Side-chain changes in a nanobody against a SnoaL-like protein

A lone arginine on a strand stood out in a site otherwise rich in glutamines and hydrophobic side chains. It belonged to the target, a SnoaL-like domain-containing protein from Nocardioides, and the binder was a nanobody (VHH). Every structure and every effect on binding here was computed rather than measured, resting on how a structure prediction model judged the interface.

Target sequence: MERAAYETAVVEYDAFIKRSDAFYAAGETTVEAKRFFQRYAVDWSIAWGNLAQVANNGITVGGTTRTVWTKPRSIKLGADLGDVIVVRRCLDESGRVIKQNGKTVDQPQFDEPHVYTIRLEKRPEEDRWRSGIAEQGQTC

Starting nanobody: QVQLQESGGGLVQAGGSLRLSCAASGSIFSFNSATWYRQAPGKQREWVATMIREEDTEYASSVEGRFTLSRDNAKNTVYLQMNSLKPEDTAVYYCNLSFSGYGYWGQGTQVTVSS

Folding the sequences together gives this model.
Amino acid sequence: MERAAYETAVVEYDAFIKRSDAFYAAGETTVEAKRFFQRYAVDWSIAWGNLAQVANNGITVGGTTRTVWTKPRSIKLGADLGDVIVVRRCLDESGRVIKQNGKTVDQPQFDEPHVYTIRLEKRPEEDRWRSGIAEQGQTC
Amino acid sequence: QVQLQESGGGLVQAGGSLRLSCAASGSIFSFNSATWYRQAPGKQREWVATMIREEDTEYASSVEGRFTLSRDNAKNTVYLQMNSLKPEDTAVYYCNLSFSGYGYWGQGTQVTVSS
């Protein structure tokens, strides 16, 4: 039960991040991006606002990432307010290409892999997992 | 445009304390994490401590129990309180405020701990 929920949530998080990364690579605030975050993000206004800040400053976040490992931090199923899984992921972001106004900019925090903590929520009336903001922590 | 300024570094004797500040100028809306890094001459930049949005803090094992992160939202400032300083804490300390795929960096502040 917990293993199946965790595996499903991670698959849906990977799909979320793939779509979110595409919006950041384009660096544009669109109706499509807003609707996407409204449907799939835990805190949609924060997620959409982060994209808007990137876009308003002429920033694009392209390139590639590599997942080194993913582990559950906690799995809490069956609460009155729904299911919550907290995931930790070691992510190698050295392949990211960050541009501002068309010029590549140095972002040293991507030089080494870091652990990210992500909160995933499945609300009682919903048939999908929502993704929280990935919060950068220690190197790994 | 957001700009970060680190301050509070300096020369201190071993066993002493310093408080580093990382002040953001301009409008900054919520960030995912606030992180301090340090880099000693000839060494790789190393992670020191992170404050995660939900007020979880994490520390490198080399500083845990001695360093404390805090935040003053009214001043838009993040602090690193460094106690019981050791010569091996000597480095340039950098603040990073990051969110999804981008981060703001300061210029660094020098901390020198003499024996």

Numbering ran sequentially along each chain, not by an antibody scheme. In the starting model, the binder's CDR3 lay against target Y24, N50, Q53, I59, I98 and Q107, while CDR1 met target G49, Q53 and I133. CDR2 supplied salt bridges to target D43, E135 and the arginine, R88. The binder's framework took part through Y37, W47 and W105. Each trial put one mutation into the incumbent, the best design so far, and was compared with it.

Trial 1 was Y104L, in CDR3, and the predicted direction of binding was downward. The tyrosine had only grazed target Q53 and N57, yet with leucine the model could not place the nanobody reliably. Such light contact did not explain the loss. The ring may have been supporting the binder's own loop.

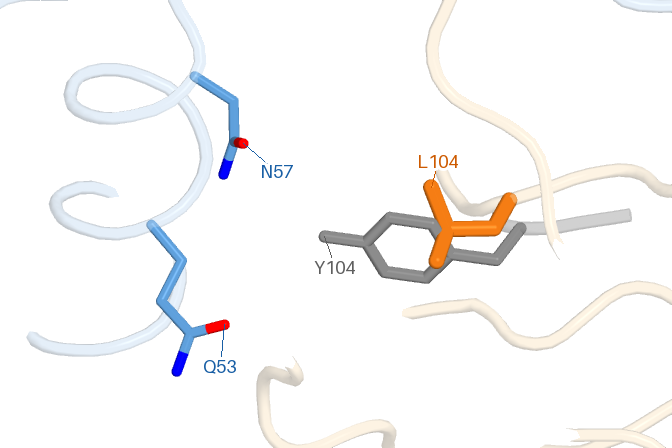
Y104L beside target Q53 and N57, with the old side chain in gray, the new one in orange and target residues in blue. Dashes in these pictures mark polar contacts in a single prediction; only those that persist from model to model count as bonds in the text.

Trial 2 made S33K in CDR1, and the expected effect on affinity was detrimental. The serine had brushed target Q136, and the lysine variant had no dependable binding mode. A long, charged side chain probably lacked room where a small one had sat close to the target's strand.

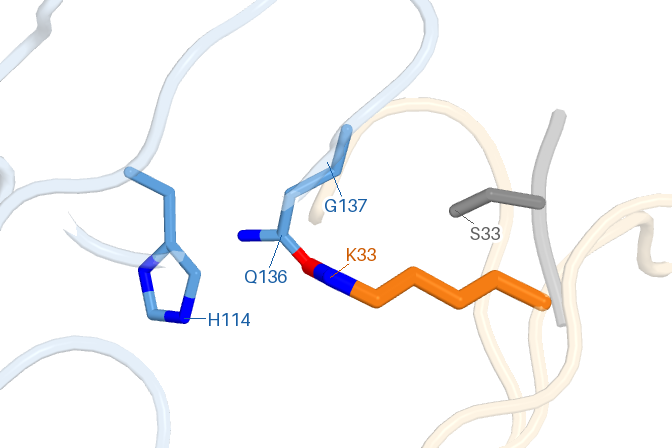
S33K with target H114, Q136 and G137.

When trial 3 put N32R into CDR1, predicted binding went down. The asparagine had rested against target I133, whereas arginine left the docking uncertain. A compact, neutral amide seemed to suit this spot better than a long cation, even with acidic target residues in the neighborhood.

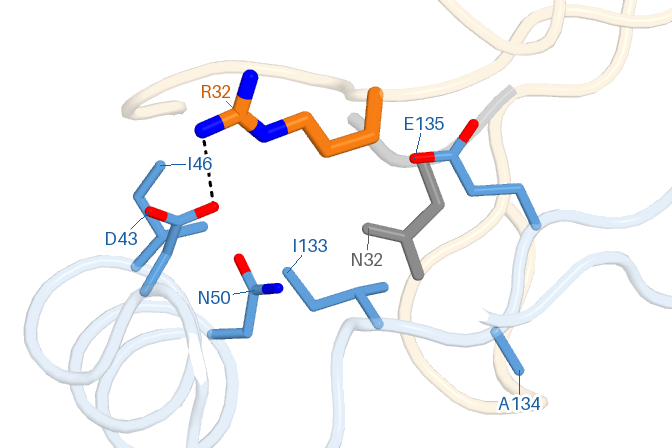
N32R among target D43, I46, N50, I133 and E135.

Trial 4, Y104D, moved computed binding downward. The tyrosine's faint contact with target Q53 and N57 gave way to a complex the model could not settle. Aspartate can in principle accept hydrogen bonds from such amides, but that apparently did not make up for removing the ring.

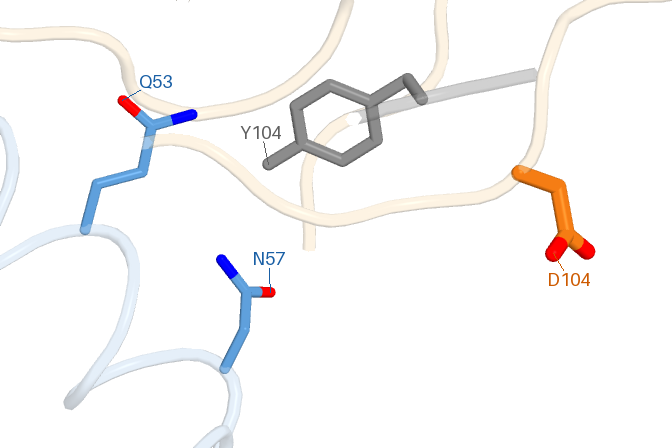
Y104D next to target Q53 and N57.

In trial 5, the modelled effect of Y104M on affinity was detrimental. Methionine offered a flexible, hydrophobic replacement for the ring near target Q53 and N57, but no trustworthy placement emerged. Taken with leucine and aspartate, this suggested that the position needed something particular to tyrosine, perhaps its flat shape.

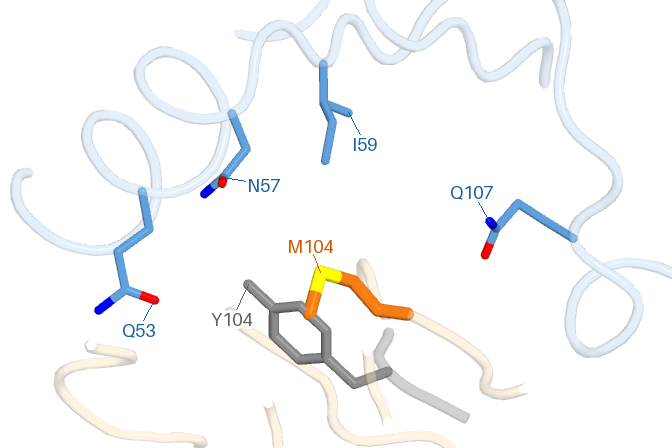
Y104M with target Q53, N57, I59 and Q107.

With R53N in CDR2, in trial 6, predicted binding fell. The arginine had formed salt bridges with target D43 and E135, and the asparagine variant could not be docked with confidence. Shorter and uncharged, asparagine presumably could neither span the same distance nor complement those acids.

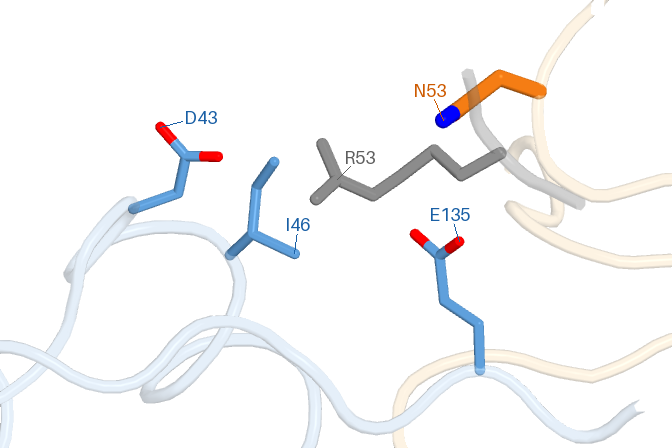
R53N laid onto the earlier design's pose, with target D43, I46 and E135.

Trial 7 was Y102L, in CDR3, and expected binding headed downward. The tyrosine had nestled against target I59, I98 and Q107, while leucine gave no reliable complex. Hydrophobicity alone seemed insufficient for this patch, where a broad ring with a polar tip could suit both the isoleucines and the glutamine.

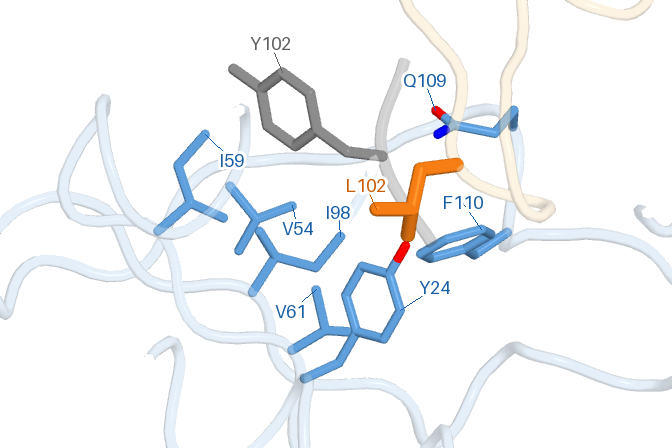
Y102L among target Y24, V54, I59, V61, I98, Q109 and F110.

For Y102G, in trial 8, the computed effect on affinity was unfavorable. Glycine removed the whole side chain that had covered target I59, I98 and Q107, and the nanobody's position became doubtful. Lost packing and a floppier CDR3 were both plausible causes.

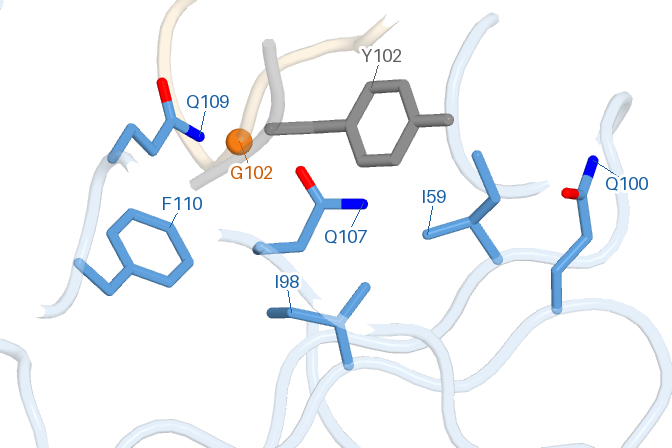
Y102G with target I59, I98, Q100, Q107, Q109 and F110.

When trial 9 made F99L in CDR3, predicted binding went up. Phenylalanine had leaned on N50 and Q53 of a target helix, and leucine kept only the Q53 contact. Elsewhere, binder E58 gained a hydrogen bond to the backbone of target Q138. The smaller side chain may have let the whole nanobody seat more comfortably. The F99L design became the incumbent.

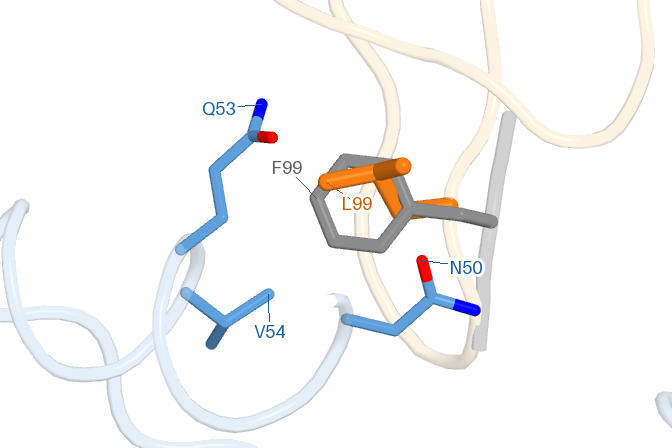
F99L against target N50, Q53 and V54.

Trial 10, E58W in CDR2, sent modelled binding sharply downward. The glutamate had held a salt bridge to target R88 and the new hydrogen bond to the Q138 backbone. With tryptophan, no credible arrangement was found. Trading a carboxylate for a bulky neutral ring likely removed an electrostatic anchor, and may have added crowding.

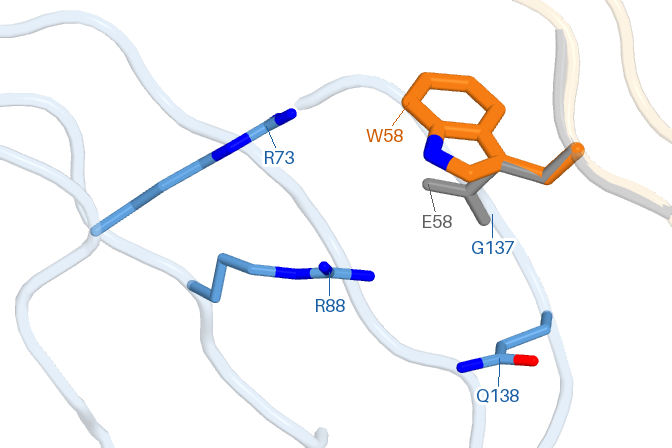
E58W superimposed on the earlier design's pose, with target R73, R88, G137 and Q138.

Trial 11 made S100T in CDR3, and the predicted effect on affinity was beneficial. Serine and threonine both sat against target Y24, so no new partner accounted for the gain. Threonine keeps the hydroxyl and adds a methyl group, which might have fitted the ring more snugly or steadied the loop. The incumbent now carried F99L/S100T.

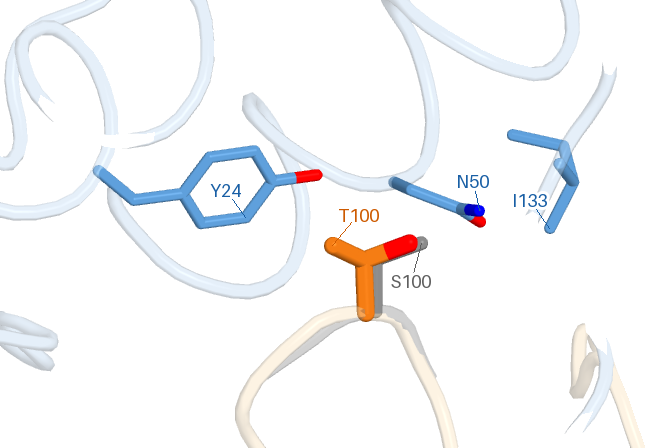
S100T with target Y24, N50 and I133.

With S98R in CDR3, in trial 12, computed binding went down. The serine had scarcely reached target Q136, whereas arginine pressed against Q109 and Q136 and hydrogen-bonded to the latter. The added contacts did not explain the result. Confining a large charged group among neutral side chains may have cost more than they returned.

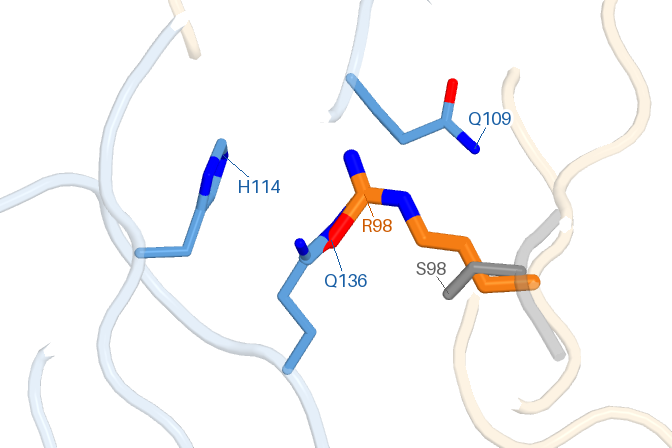
S98R near target Q109, H114 and Q136.

Trial 13 was G101Y, in CDR3, and the predicted direction of binding was downward. Glycine had skimmed target V61, I98 and F110. Tyrosine lay against target D21, Y24, V61 and R96 and made a hydrogen bond to D21. Binder T100 also gained a hydrogen bond to target N50, but binder R53 lost its packing against target E135. Fitting the ring in may have shifted the nanobody at CDR2's expense, or strained a turn suited to glycine.

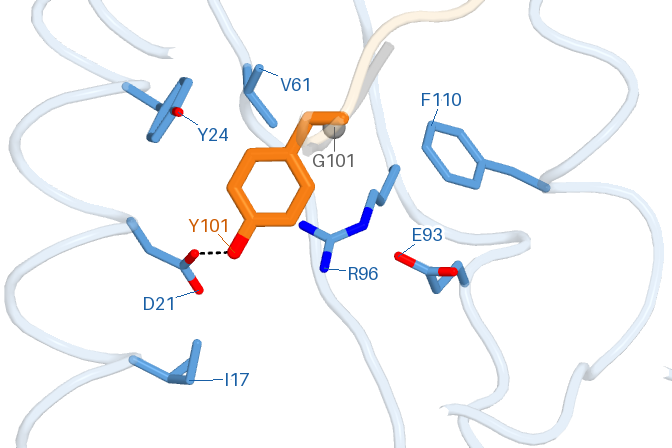
G101Y among target D21, Y24, V61, R96 and F110.

In trial 14, the expected effect of Y102D on affinity was severely detrimental. The tyrosine had still been lying on target I59, I98 and Q107, and the aspartate variant found no convincing fit. A carboxylate is costly to bury beside isoleucines. Together with leucine and glycine, this pointed to a need for the large aromatic side chain.

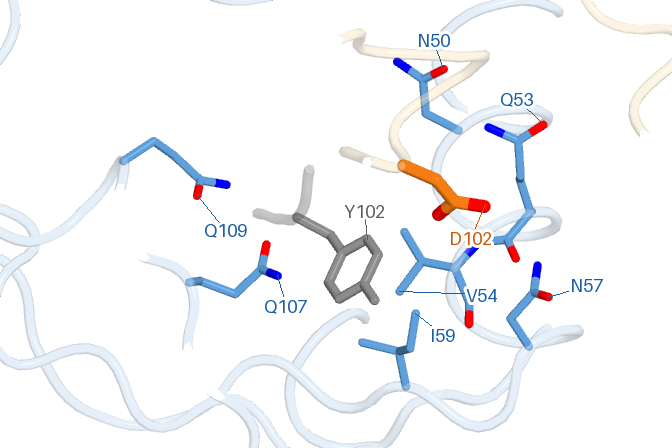
Y102D laid onto the earlier design's pose, with target residues including V54, I59, Q107 and Q109.

When trial 15 put N32S into CDR1, predicted binding dropped steeply. In the incumbent, the asparagine by now hydrogen-bonded to target N50 as well as touching I133. With serine the model lost confidence in the complex. Serine was probably too short to serve both partners, and since arginine had also fared worse, asparagine's length and amide seemed well matched to the space.

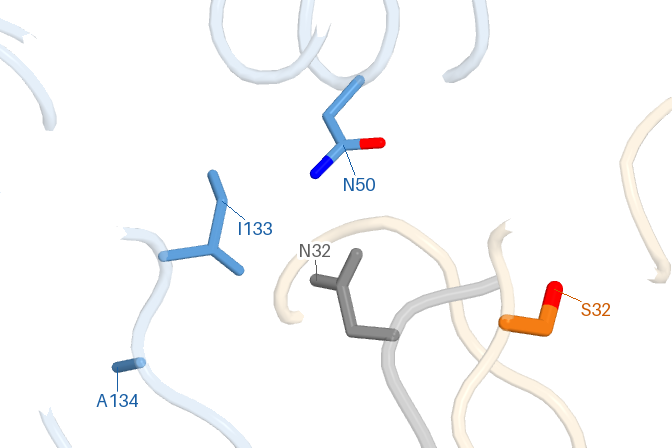
N32S overlaid on the earlier design's pose, with target N50, I133 and A134.

Trial 16, I52F in CDR2, sent computed binding sharply upward. Phenylalanine covered target E135 and G137, just as isoleucine did in the incumbent. Next door, binder R53 gave up its salt bridge to E135 and gained packing against target I46. Glycine leaves a strand's backbone exposed, and a flat ring may have lain on it better than a branched chain, though the rearrangement of R53 could also have contributed. The incumbent became I52F/F99L/S100T.

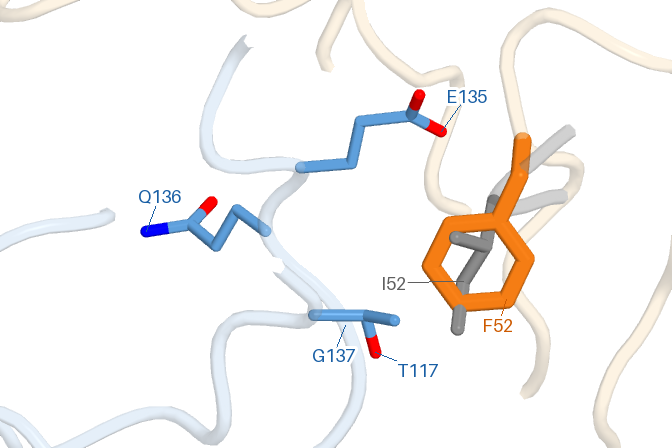
I52F with target T117, E135, Q136 and G137.

For Y104K, in trial 17, the modelled effect on affinity was strongly detrimental. The tyrosine still made only glancing contact with target Q53 and N57, and lysine left the binding geometry unresolved. Aliphatic, acidic and basic replacements had now all lost ground. The target contacts offered no explanation, so a role for the ring in shaping CDR3 remained a reasonable guess.

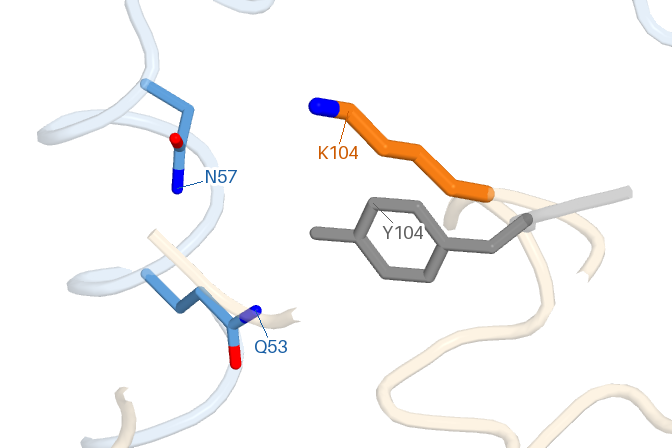
Y104K beside target Q53 and N57.

With S30E in CDR1, in trial 18, predicted binding stayed about where it was. The serine's backbone had hydrogen-bonded to target Q53, which the glutamate only brushed, while binder T100 gained a hydrogen bond to target N50. These changes may have offset each other, or the side chain may have mattered little. The mutation was not carried forward.

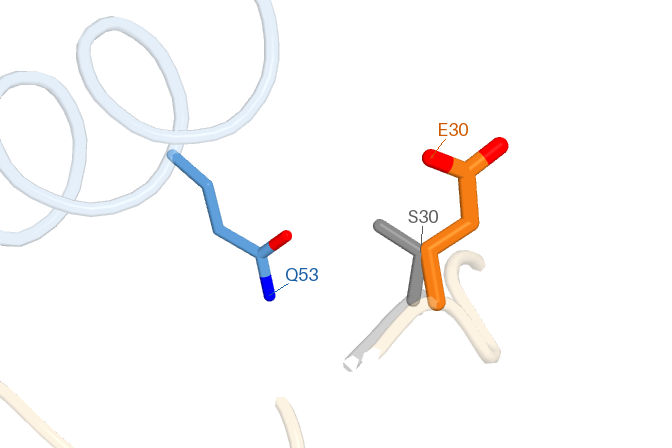
S30E next to target Q53.

The best design overall was I52F/F99L/S100T, with a confidently modelled interface and far better predicted binding than the starting nanobody.

Final nanobody: QVQLQESGGGLVQAGGSLRLSCAASGSIFSFNSATWYRQAPGKQREWVATMFREEDTEYASSVEGRFTLSRDNAKNTVYLQMNSLKPEDTAVYYCNLSLTGYGYWGQGTQVTVSS

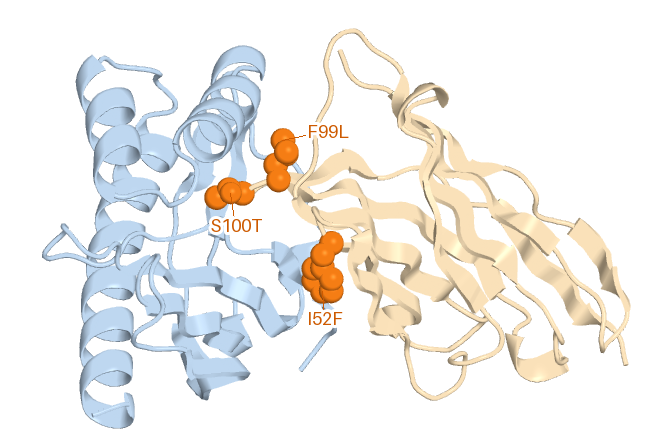
The whole final complex, with the target in pale blue, the binder in pale orange and the side chains of I52F/F99L/S100T as orange spheres.

Along the target's strands, the predictions favored an aromatic ring at binder position 52, over target E135 and G137, and an acidic side chain at 58, paired with target R88. Arginine was preferred to asparagine at 53, although in the final model it lay against target I46 and reached E135 through its backbone, with its early salt bridges gone. In CDR1, the preferences were asparagine at 32, meeting target N50 and I133, and a small serine at 33, which ended up hydrogen-bonded to the backbone of target Q136.

In CDR3, the predictions favored leucine over phenylalanine at 99, against target Q53, and threonine over serine at 100, against target Y24. They favored tyrosine at 102, on target I59, I98 and Q107, and also at 104, despite its sparse contact. The binder's framework aromatics rounded out the interface, with Y37 at target H114, W47 at G137 and Q138, and W105 at P108 and Q109, though none was varied.

The changes to avoid, by these predictions, were long basic side chains at binder positions 32, 33 and 98, bulky rings at 58 and 101, shortening of 32 or 53, and loss of the tyrosine at 102 or 104. Reaching for extra contacts did not in itself help. The computed gains came from modest changes in the shape of uncharged side chains that already lay against the target.